Designing an antibody against the PH domain of human oxysterol-binding protein-related protein 11

This site on the PH domain of human oxysterol-binding protein-related protein 11 poses a problem of mixed chemistry. A loop bearing leucine and valine adjoins strands with aromatic, polar and charged side chains, and one antibody Fv must suit them all. Every structure here is a computed model, and every effect on binding is predicted from those models, not measured.

Target sequence: MENVYGYLMKYTNLVTGWQYRFFVLNNEAGLLEYFVNEQSRNQKPRGTLQLAGAVISPSDEDSHTFTVNAASGEQYKLRATDAKERQHWVSRLQICTQ

Starting antibody: VH: EVQLVQSGAEVKKPGASVKVSCKASGYTFTRYSMHWVRQAPGQGLEWIGGINPQEGKAVYRRKFQGRVTMTADTSTSTVYMELSSLRSEDTAVYYCARGSDYNHLLVWGQGTLVTVSS VL: DVQVTQSPSSLSASVGDRVTITCRSSQSVKDSDGYDLLSWYLHKPGKAPQLLIYEASNRASGVPDRFSGSGSGTDFTLTISSLQPEDFATYYCMQYSTDPATFGQGTKVEIK

Modelled complex:
Amino acid sequence: MENVYGYLMKYTNLVTGWQYRFFVLNNEAGLLEYFVNEQSRNQKPRGTLQLAGAVISPSDEDSHTFTVNAASGEQYKLRATDAKERQHWVSRLQICTQ
Amino acid sequence: EVQLVQSGAEVKKPGASVKVSCKASGYTFTRYSMHWVRQAPGQGLEWIGGINPQEGKAVYRRKFQGRVTMTADTSTSTVYMELSSLRSEDTAVYYCARGSDYNHLLVWGQGTLVTVSS
Amino acid sequence: DVQVTQSPSSLSASVGDRVTITCRSSQSVKDSDGYDLLSWYLHKPGKAPQLLIYEASNRASGVPDRFSGSGSGTDFTLTISSLQPEDFATYYCMQYSTDPATFGQGTKVEIK
């Protein structure tokens, strides 16, 4: 199964708001990792979520925002470019939650 | 290469408003937040607020809520801070500062002195 | 708002001295990925503030290695291992984990 990767916006706080981060879905490890940019993908990920037992929740308020709630309690609030990209990420992430 | 250039010094009377500009160059303007920080004479640094230029959404420190407005003009890569109902204690040097990919205040403007006197 | 308190408010020191400044936040500054979102700035009259340390311990580009940051959660320290003439300034910590971002009140480092 091919890994999914690309830029998504990640919400950091009210002042900073949404920032672009480079995300990589590692299907075999069941991990969602992110990097400050694509060039840094050869280094340690800036963040990592375990997807087993996670809840992936599309937003009811728009067509491109979704959350990834890890079993650990950690949450990423993410935003795709459009609804198609959101559905692509959500569907692929949901496979890894099982 | 990354630069923040602020508008010049202002002298205002109590009750007036001031609008300070901060023109950005050398980077993608909408990628990073812009923050305003001031220092009154004999005082420390005080964060006023920040704006996300992509969404135009601003967040203000509570003590300035209702008196401050921050806006961004993406066509000119410029952020503005307007402070109304000026008081003598608003006399300060006002700085704009750009956030970073790591969300600290990396690049600072040269500062704008605003003097409020009767 | 998150309160950030520095200690001491001022100090006098000589060139070559080791200087330690502390910063305490009223709540944890960690983000969801465990990074301590606390930065240190140097400020001299008539000049813009200069970033020294971010994420508690990372030196910004071009900052001399005599500056180091440490700590985690709520308690943080800036250390200047051997004070130089250009280091006489006021130092500020800032938390940027929780809106609104907040500065400490500052620590003025003066020549003895």

H: and L: mark the antibody's heavy and light chains, and unprefixed residues belong to the target. Numbering is sequential along each chain. Each candidate is made from the parent sequence, the best design so far, and replaces it only by outperforming it.

Q: H:E55 and L:E55 form salt bridges with R79 and R46, respectively. L:D33 pairs with K10 and hydrogen-bonds to Y34 and Y76, while L:D99 bonds to the L14 and V15 backbone. What does H:E55G + L:D33S + L:E55A + L:D99E do?

A: It is predicted to impair binding severely, and no reliable pose emerges. Removing three salt-bridging acids at once is a plausible cause.

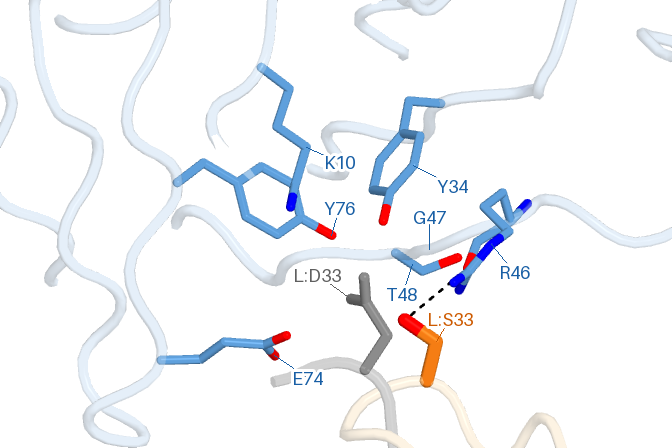
L:D33S near K10, Y34 and Y76, with the old side chain gray, the new one orange and target residues blue. In every panel, a dashed line is a polar contact in that particular model; the discussion ignores those that don't recur across predictions.

Q: H:I51 grazes V15. What if it changes along with the same light-chain acids, in H:I51E + L:D33M + L:E55Q + L:D99L?

A: This candidate underperforms badly in silico and cannot be placed with confidence. The neutral replacements probably forfeit the attraction to K10 and R46.

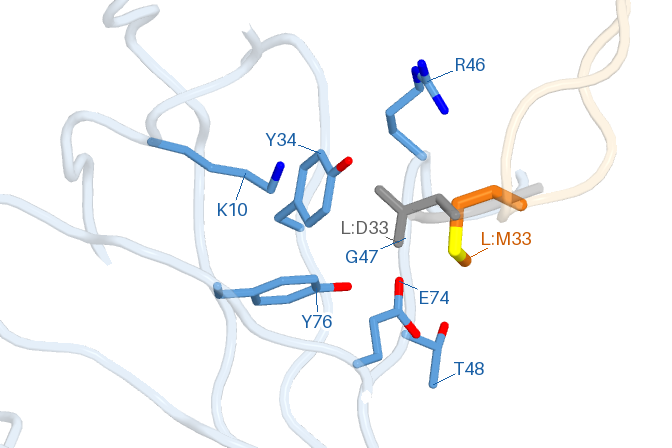
L:D33M beside K10, Y34 and Y76.

Q: H:Q54 brushes M9 and Y20, L:Y96 brushes N13, and L:S97 and L:A101 have no steady partner. How does H:Q54V + L:Y96L + L:S97A + L:A101I fare?

A: It is predicted to improve binding and becomes the parent sequence. In CDR-L3, L:L96 packs against T16 and L:I101 against V15, while L:L96 and L:A97 make backbone hydrogen bonds to N13. H:V54 finds no lasting contact. Better nonpolar coverage of the target loop may outweigh the packing lost by H:W47, H:V59 and H:Y102.

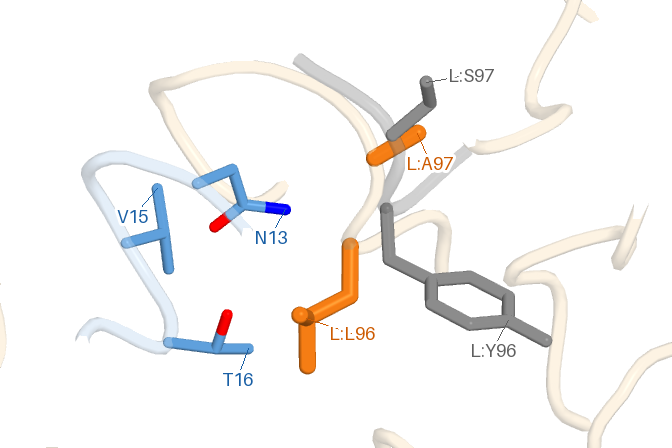
L:Y96L + L:S97A with N13, V15 and T16.

Q: L:S32 skims E74, L:Y35 rests on R46, and L:L96 meets N13 and T16. What follows from L:S32H + L:Y35Q + L:L96N?

A: The set is expected to hurt greatly. L:N96 keeps the backbone bond but loses the T16 packing, and L:Q35 hardly reaches R46. Polar amides seem poor substitutes for these packing side chains.

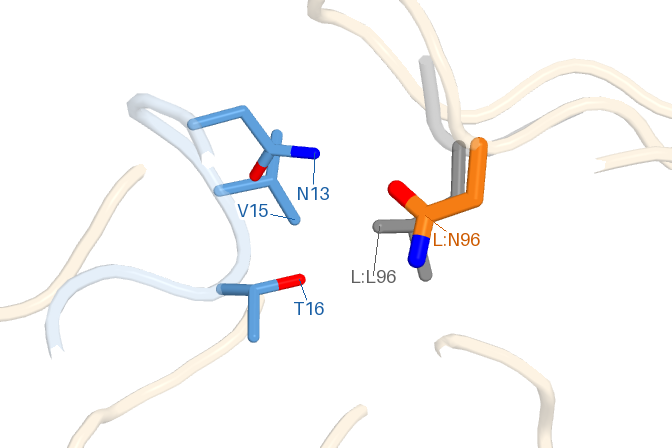
L:L96N beside N13, V15 and T16.

Q: H:R31 lies against Y20, H:H35 against V15, H:Y102 against V36 and L:Y35 against R46. What of H:R31N + H:H35Y + H:Y102R + L:Y35W?

A: It is predicted to be very harmful. No trustworthy pose shows why, though an arginine near R46 could be repelled.

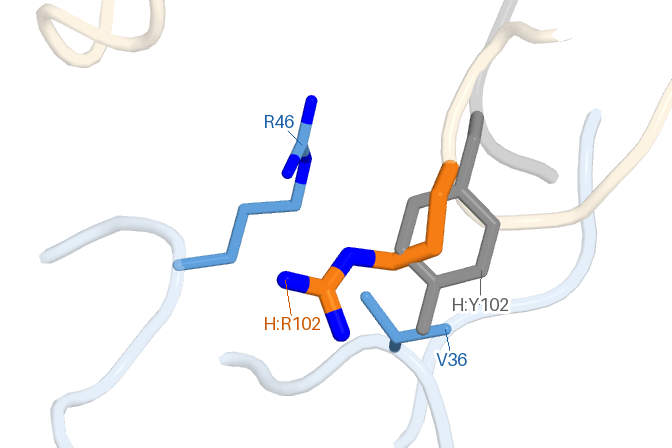
H:Y102R with V36 and R46.

Q: H:H35 and, faintly, L:T98 touch V15. H:S100 has a backbone bond to Q19, and L:E55 pairs with R46. How does H:H35F + H:S100Q + L:E55G + L:T98L compare?

A: In silico it falls far below the parent sequence, with no settled placement. Glycine cannot keep the R46 salt bridge, which may contribute.

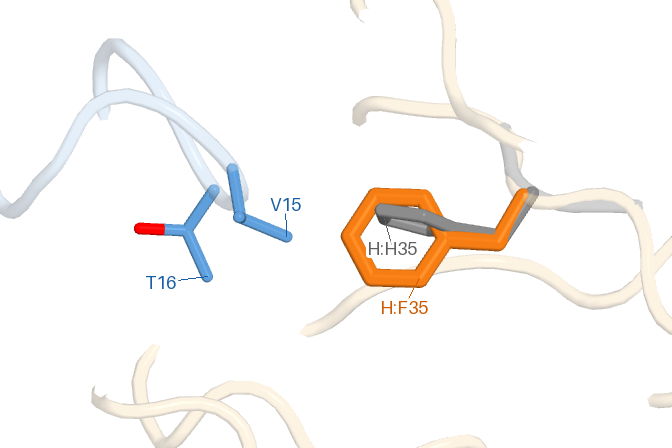
H:H35F, overlaid on the parent's pose, near V15 and T16.

Q: H:D101 has a backbone bond to R21, H:N103 bonds to Q19, L:E55 pairs with R46, and L:L96 meets N13 and T16. What does H:D101H + H:N103T + L:E55F + L:L96T bring?

A: A large loss of binding is predicted, and the pose is uncertain. Removing two acids near target arginines may be part of the cause.

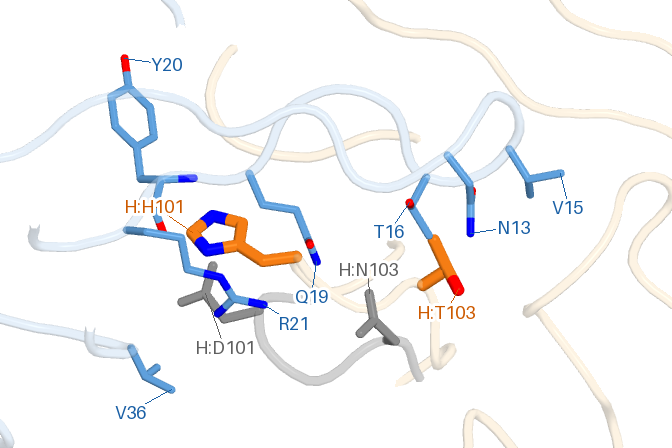
H:D101H + H:N103T, overlaid on the parent's pose, with Q19, R21 and V36.

Q: H:N103 bonds to Q19, L:D33 to Y34, and L:A97, through a backbone bond, to N13. What happens with H:N103H + L:D33H + L:A97L?

A: It is expected to hurt. H:H103 gains bonds to T16 and R21, and L:H33 packs against Y34 and Y76. However, the L:A97 bond disappears, as does heavy-chain packing on Y20, V15 and L14. The larger residues may win local contacts by displacing others.

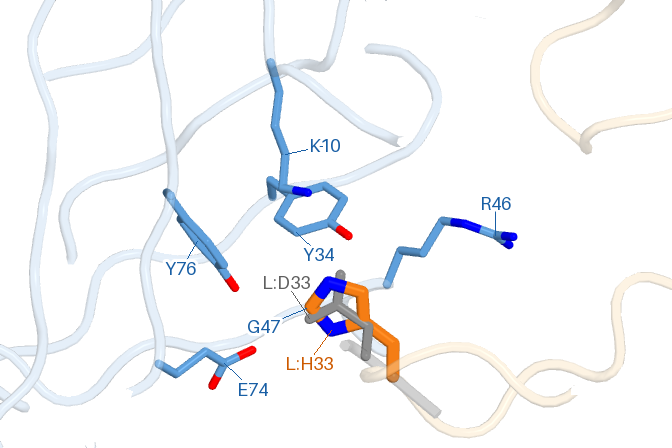
L:D33H among Y34, E74 and Y76.

Q: H:E55 pairs with R79, H:N103 bonds to Q19, and L:D99 lies against L14 and V15. How does H:E55D + H:N103G + L:D99S do?

A: It outperforms in silico and is carried forward. H:D55 trades the salt bridge for a hydrogen bond to W18, H:G103 gives up the Q19 bond, and L:S99 keeps L14. Elsewhere, H:N52 bonds to the W18 backbone, H:V54 reaches M9, and H:W47 takes over from H:H35 on V15. Shorter side chains perhaps let CDR-H2 settle closer.

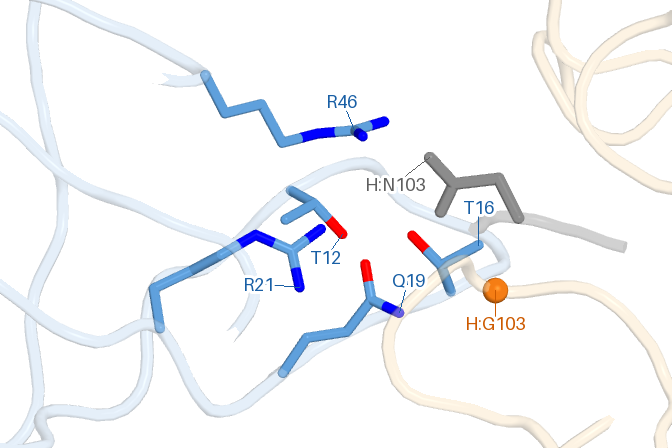
H:N103G near T16, Q19 and R21.

Q: H:V59 touches L14, L:S32 skims E74, L:Y35 rests on R46 and L:I101 on V15. What is the effect of H:V59T + L:S32K + L:Y35Q + L:I101W?

A: Binding is predicted to suffer greatly. L:W101 covers V15 and T16 and H:T59 bonds to the L14 backbone, but bonds from H:D55 to W18, H:D101 to Q19 and L:L96 to N13 vanish. The bulky indole may shift the interface.

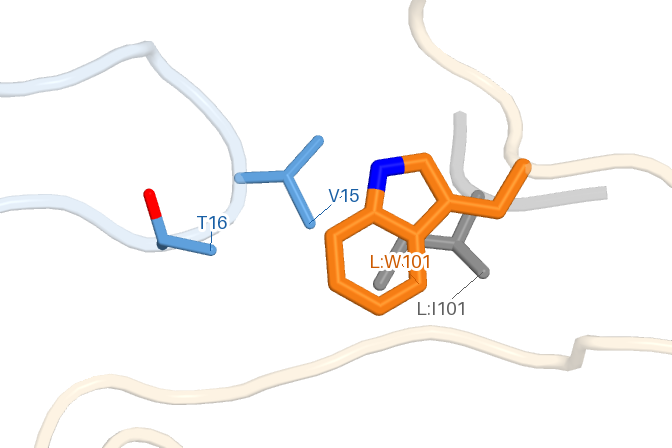
L:I101W with V15 and T16.

Q: H:N52 bonds to the W18 backbone, L:D33 bonds to Y34 near E74, L:L96 meets N13 and T16, and L:A97 grazes N13. What about H:N52E + L:D33E + L:L96Y + L:A97S?

A: It underperforms by a wide margin in silico. L:E33 loses Y34 while staying near the like-charged E74, and L:Y96 only brushes the loop. H:D55 turns from W18 to R79. The loosened contacts probably add up.

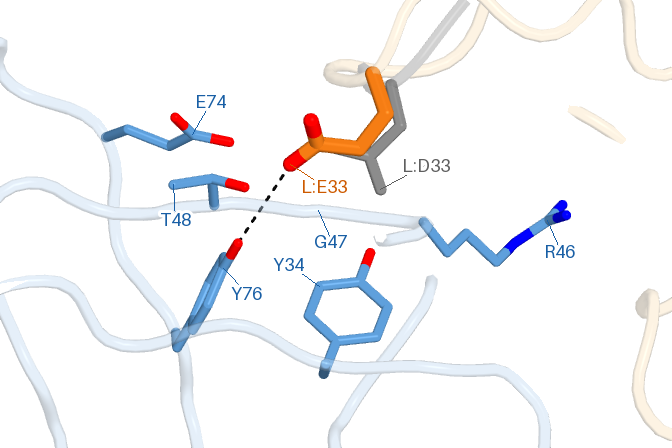
L:D33E near Y34, E74 and Y76.

Q: H:S33 skims T16, H:Y102 rests on V36, and L:D33 bonds to Y34. How does H:S33R + H:Y102A + L:D33W fare?

A: It is predicted to be very harmful and yields no dependable pose. Alanine removes a packing ring, while the two enlarged residues may crowd their surroundings.

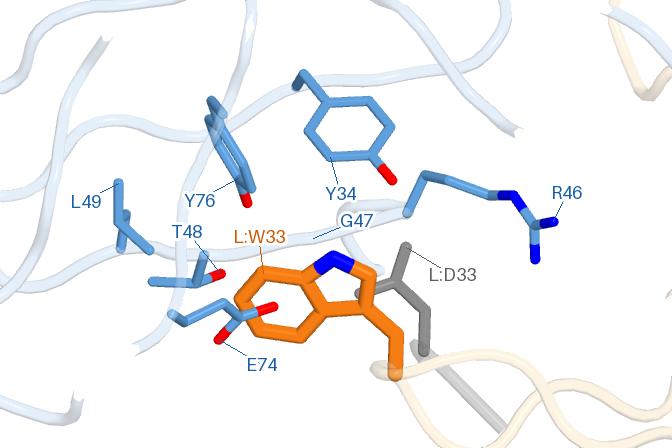
L:D33W beside Y34, E74 and Y76.

Q: H:R31 touches Y20, and H:V54 packs against M9, W18 and R79. H:D101 has backbone bonds to Q19 and R21, and L:E55 pairs with R46. What comes of H:R31E + H:V54Q + H:D101H + L:E55W?

A: These replacements are expected to hurt severely, and no convincing complex forms in the model. Losing both the valine's nonpolar packing and the R46 salt bridge is a likely burden.

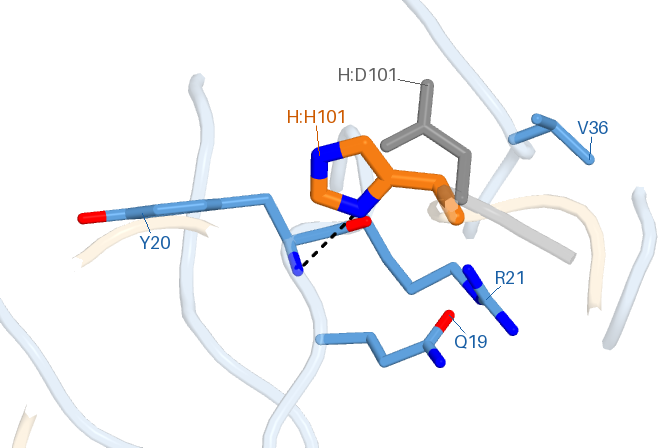
H:D101H with Q19, R21 and V36.

Q: H:S33, H:H35 and L:L37 lightly touch T16, V15 and N13, respectively. What does H:S33F + H:H35G + L:L37D do?

A: It is predicted to impair binding sharply. H:F33 packs against T16 and L:D33 regains K10, but H:W47 leaves V15, and H:V54 and H:D55 leave W18. The gains apparently cannot repay those losses.

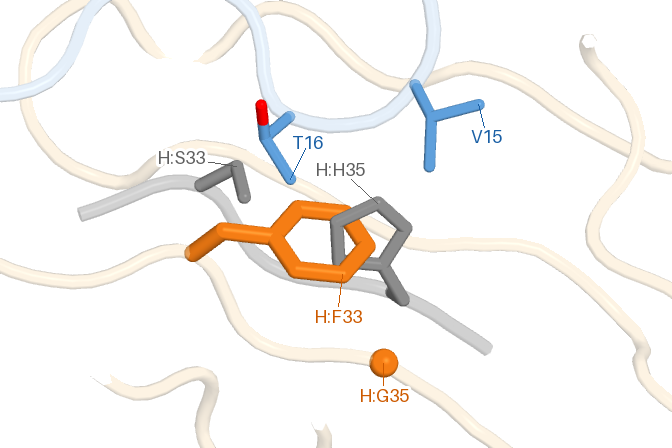
H:S33F + H:H35G beside V15 and T16.

Q: H:S100 has a backbone bond to Q19, L:T98 grazes V15, and L:I101 packs against it. How does H:S100R + L:T98S + L:I101L compare?

A: The candidate underperforms heavily in silico, with no reliable pose to explain it. Arginine may not fit where serine sits, although the two conservative replacements cannot be cleared.

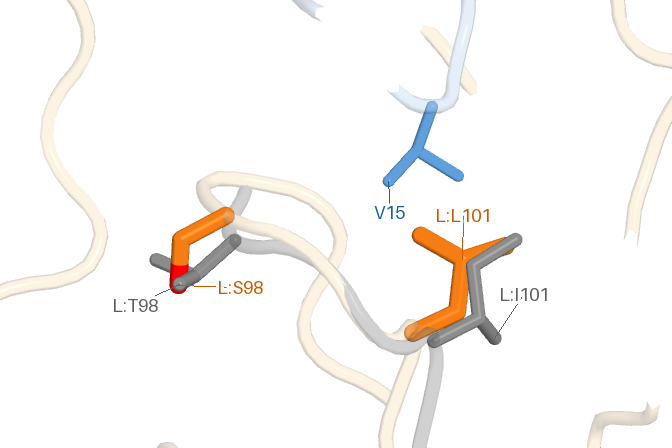
L:I101L + L:T98S around V15.

Q: H:R31 touches Y20, H:N52 bonds to and packs against W18, and L:D33 bonds to Y34. What follows from H:R31G + H:N52F + L:D33E?

A: The set is predicted to be helpful and gives the new parent sequence. H:F52 lies across V15, T16 and G17, L:E33 both bonds to and packs against Y34, and H:G31 only brushes M9 and Y20. Burying the loop under a ring is a plausible gain. L:D33E also appears in an earlier losing set, so its own contribution is unclear.

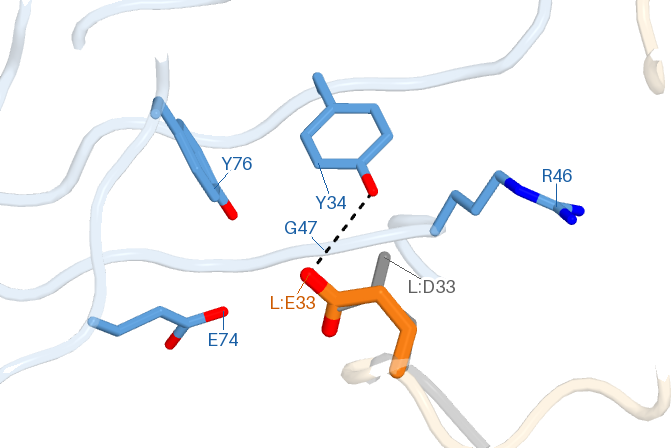
L:D33E with Y34, R46 and E74.

Q: H:G31 skims M9 and Y20, H:D55 bonds to W18, H:Y102 rests on V36 and R46, and H:G103 grazes T16 and Q19. What of H:G31R + H:D55R + H:Y102F + H:G103F?

A: It is expected to hurt badly, and its placement is unresolved. Positive charge near R79 and a ring in glycine's space are both suspects.

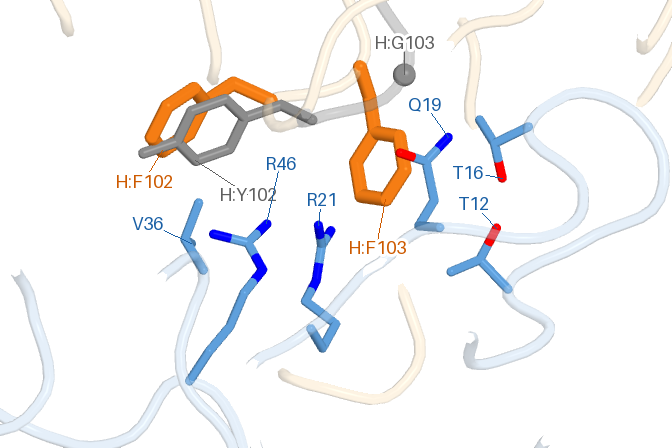
H:G103F + H:Y102F near T16, Q19, V36 and R46.

Q: H:F52 covers V15 through G17, L:E33 engages Y34, and L:Y35 rests on R46. How does H:F52W + L:E33R + L:Y35N fare?

A: Much weaker binding is predicted, without a credible pose. Tryptophan may be too large for the loop, and asparagine offers R46 no aromatic face.

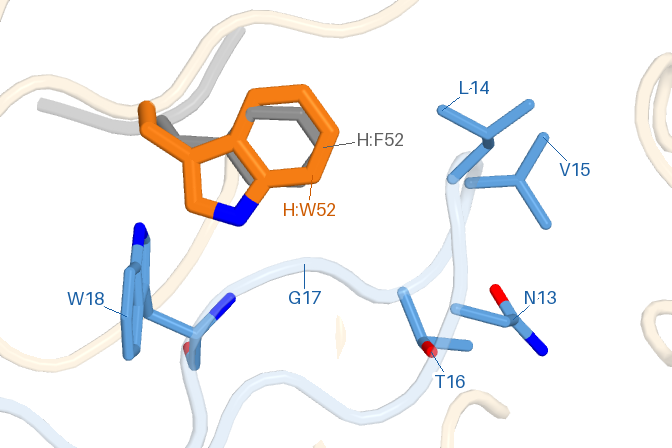
H:F52W, overlaid on the parent's pose, with V15, T16, G17 and W18.

The best design overall carries H:R31G + H:N52F + H:Q54V + H:E55D + H:N103G + L:D33E + L:Y96L + L:S97A + L:D99S + L:A101I. It far outperforms the starting antibody in silico, and its interface is modelled with confidence.

Final antibody: VH: EVQLVQSGAEVKKPGASVKVSCKASGYTFTGYSMHWVRQAPGQGLEWIGGIFPVDGKAVYRRKFQGRVTMTADTSTSTVYMELSSLRSEDTAVYYCARGSDYGHLLVWGQGTLVTVSS VL: DVQVTQSPSSLSASVGDRVTITCRSSQSVKDSEGYDLLSWYLHKPGKAPQLLIYEASNRASGVPDRFSGSGSGTDFTLTISSLQPEDFATYYCMQLATSPITFGQGTKVEIK

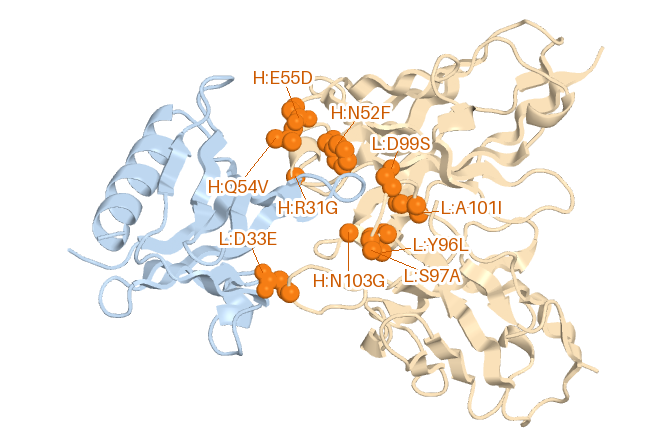
The final complex, with the target pale blue, the antibody pale orange and side chains that differ from the start as orange spheres.

No replacement is tested alone, so the preferences of single positions are inferences. The predictions favor nonpolar cover for the target loop, with H:W47, H:F52 and L:I101 on V15, and L:L96 on T16. They also favor compact residues nearby: H:V54 against M9, W18 and R79, H:D55 bonded to W18, L:S99 on L14, and glycine at H:103. Along the strands, they favor keeping the backbone bonds of H:S100 and H:D101 to Q19 and R21, an acid at L:33 bonded to Y34, and R46 held by the charge of L:E55 and the rings of L:Y35 and H:Y102.

Candidates fare poorly in silico when they replace those R46 partners, enlarge H:33, H:100 or H:103, replace H:H35, put a polar residue at L:96, or introduce tryptophan at H:52 or L:101. New contacts are not enough in these models when they come at the cost of the hold on the stretch from N13 to Q19.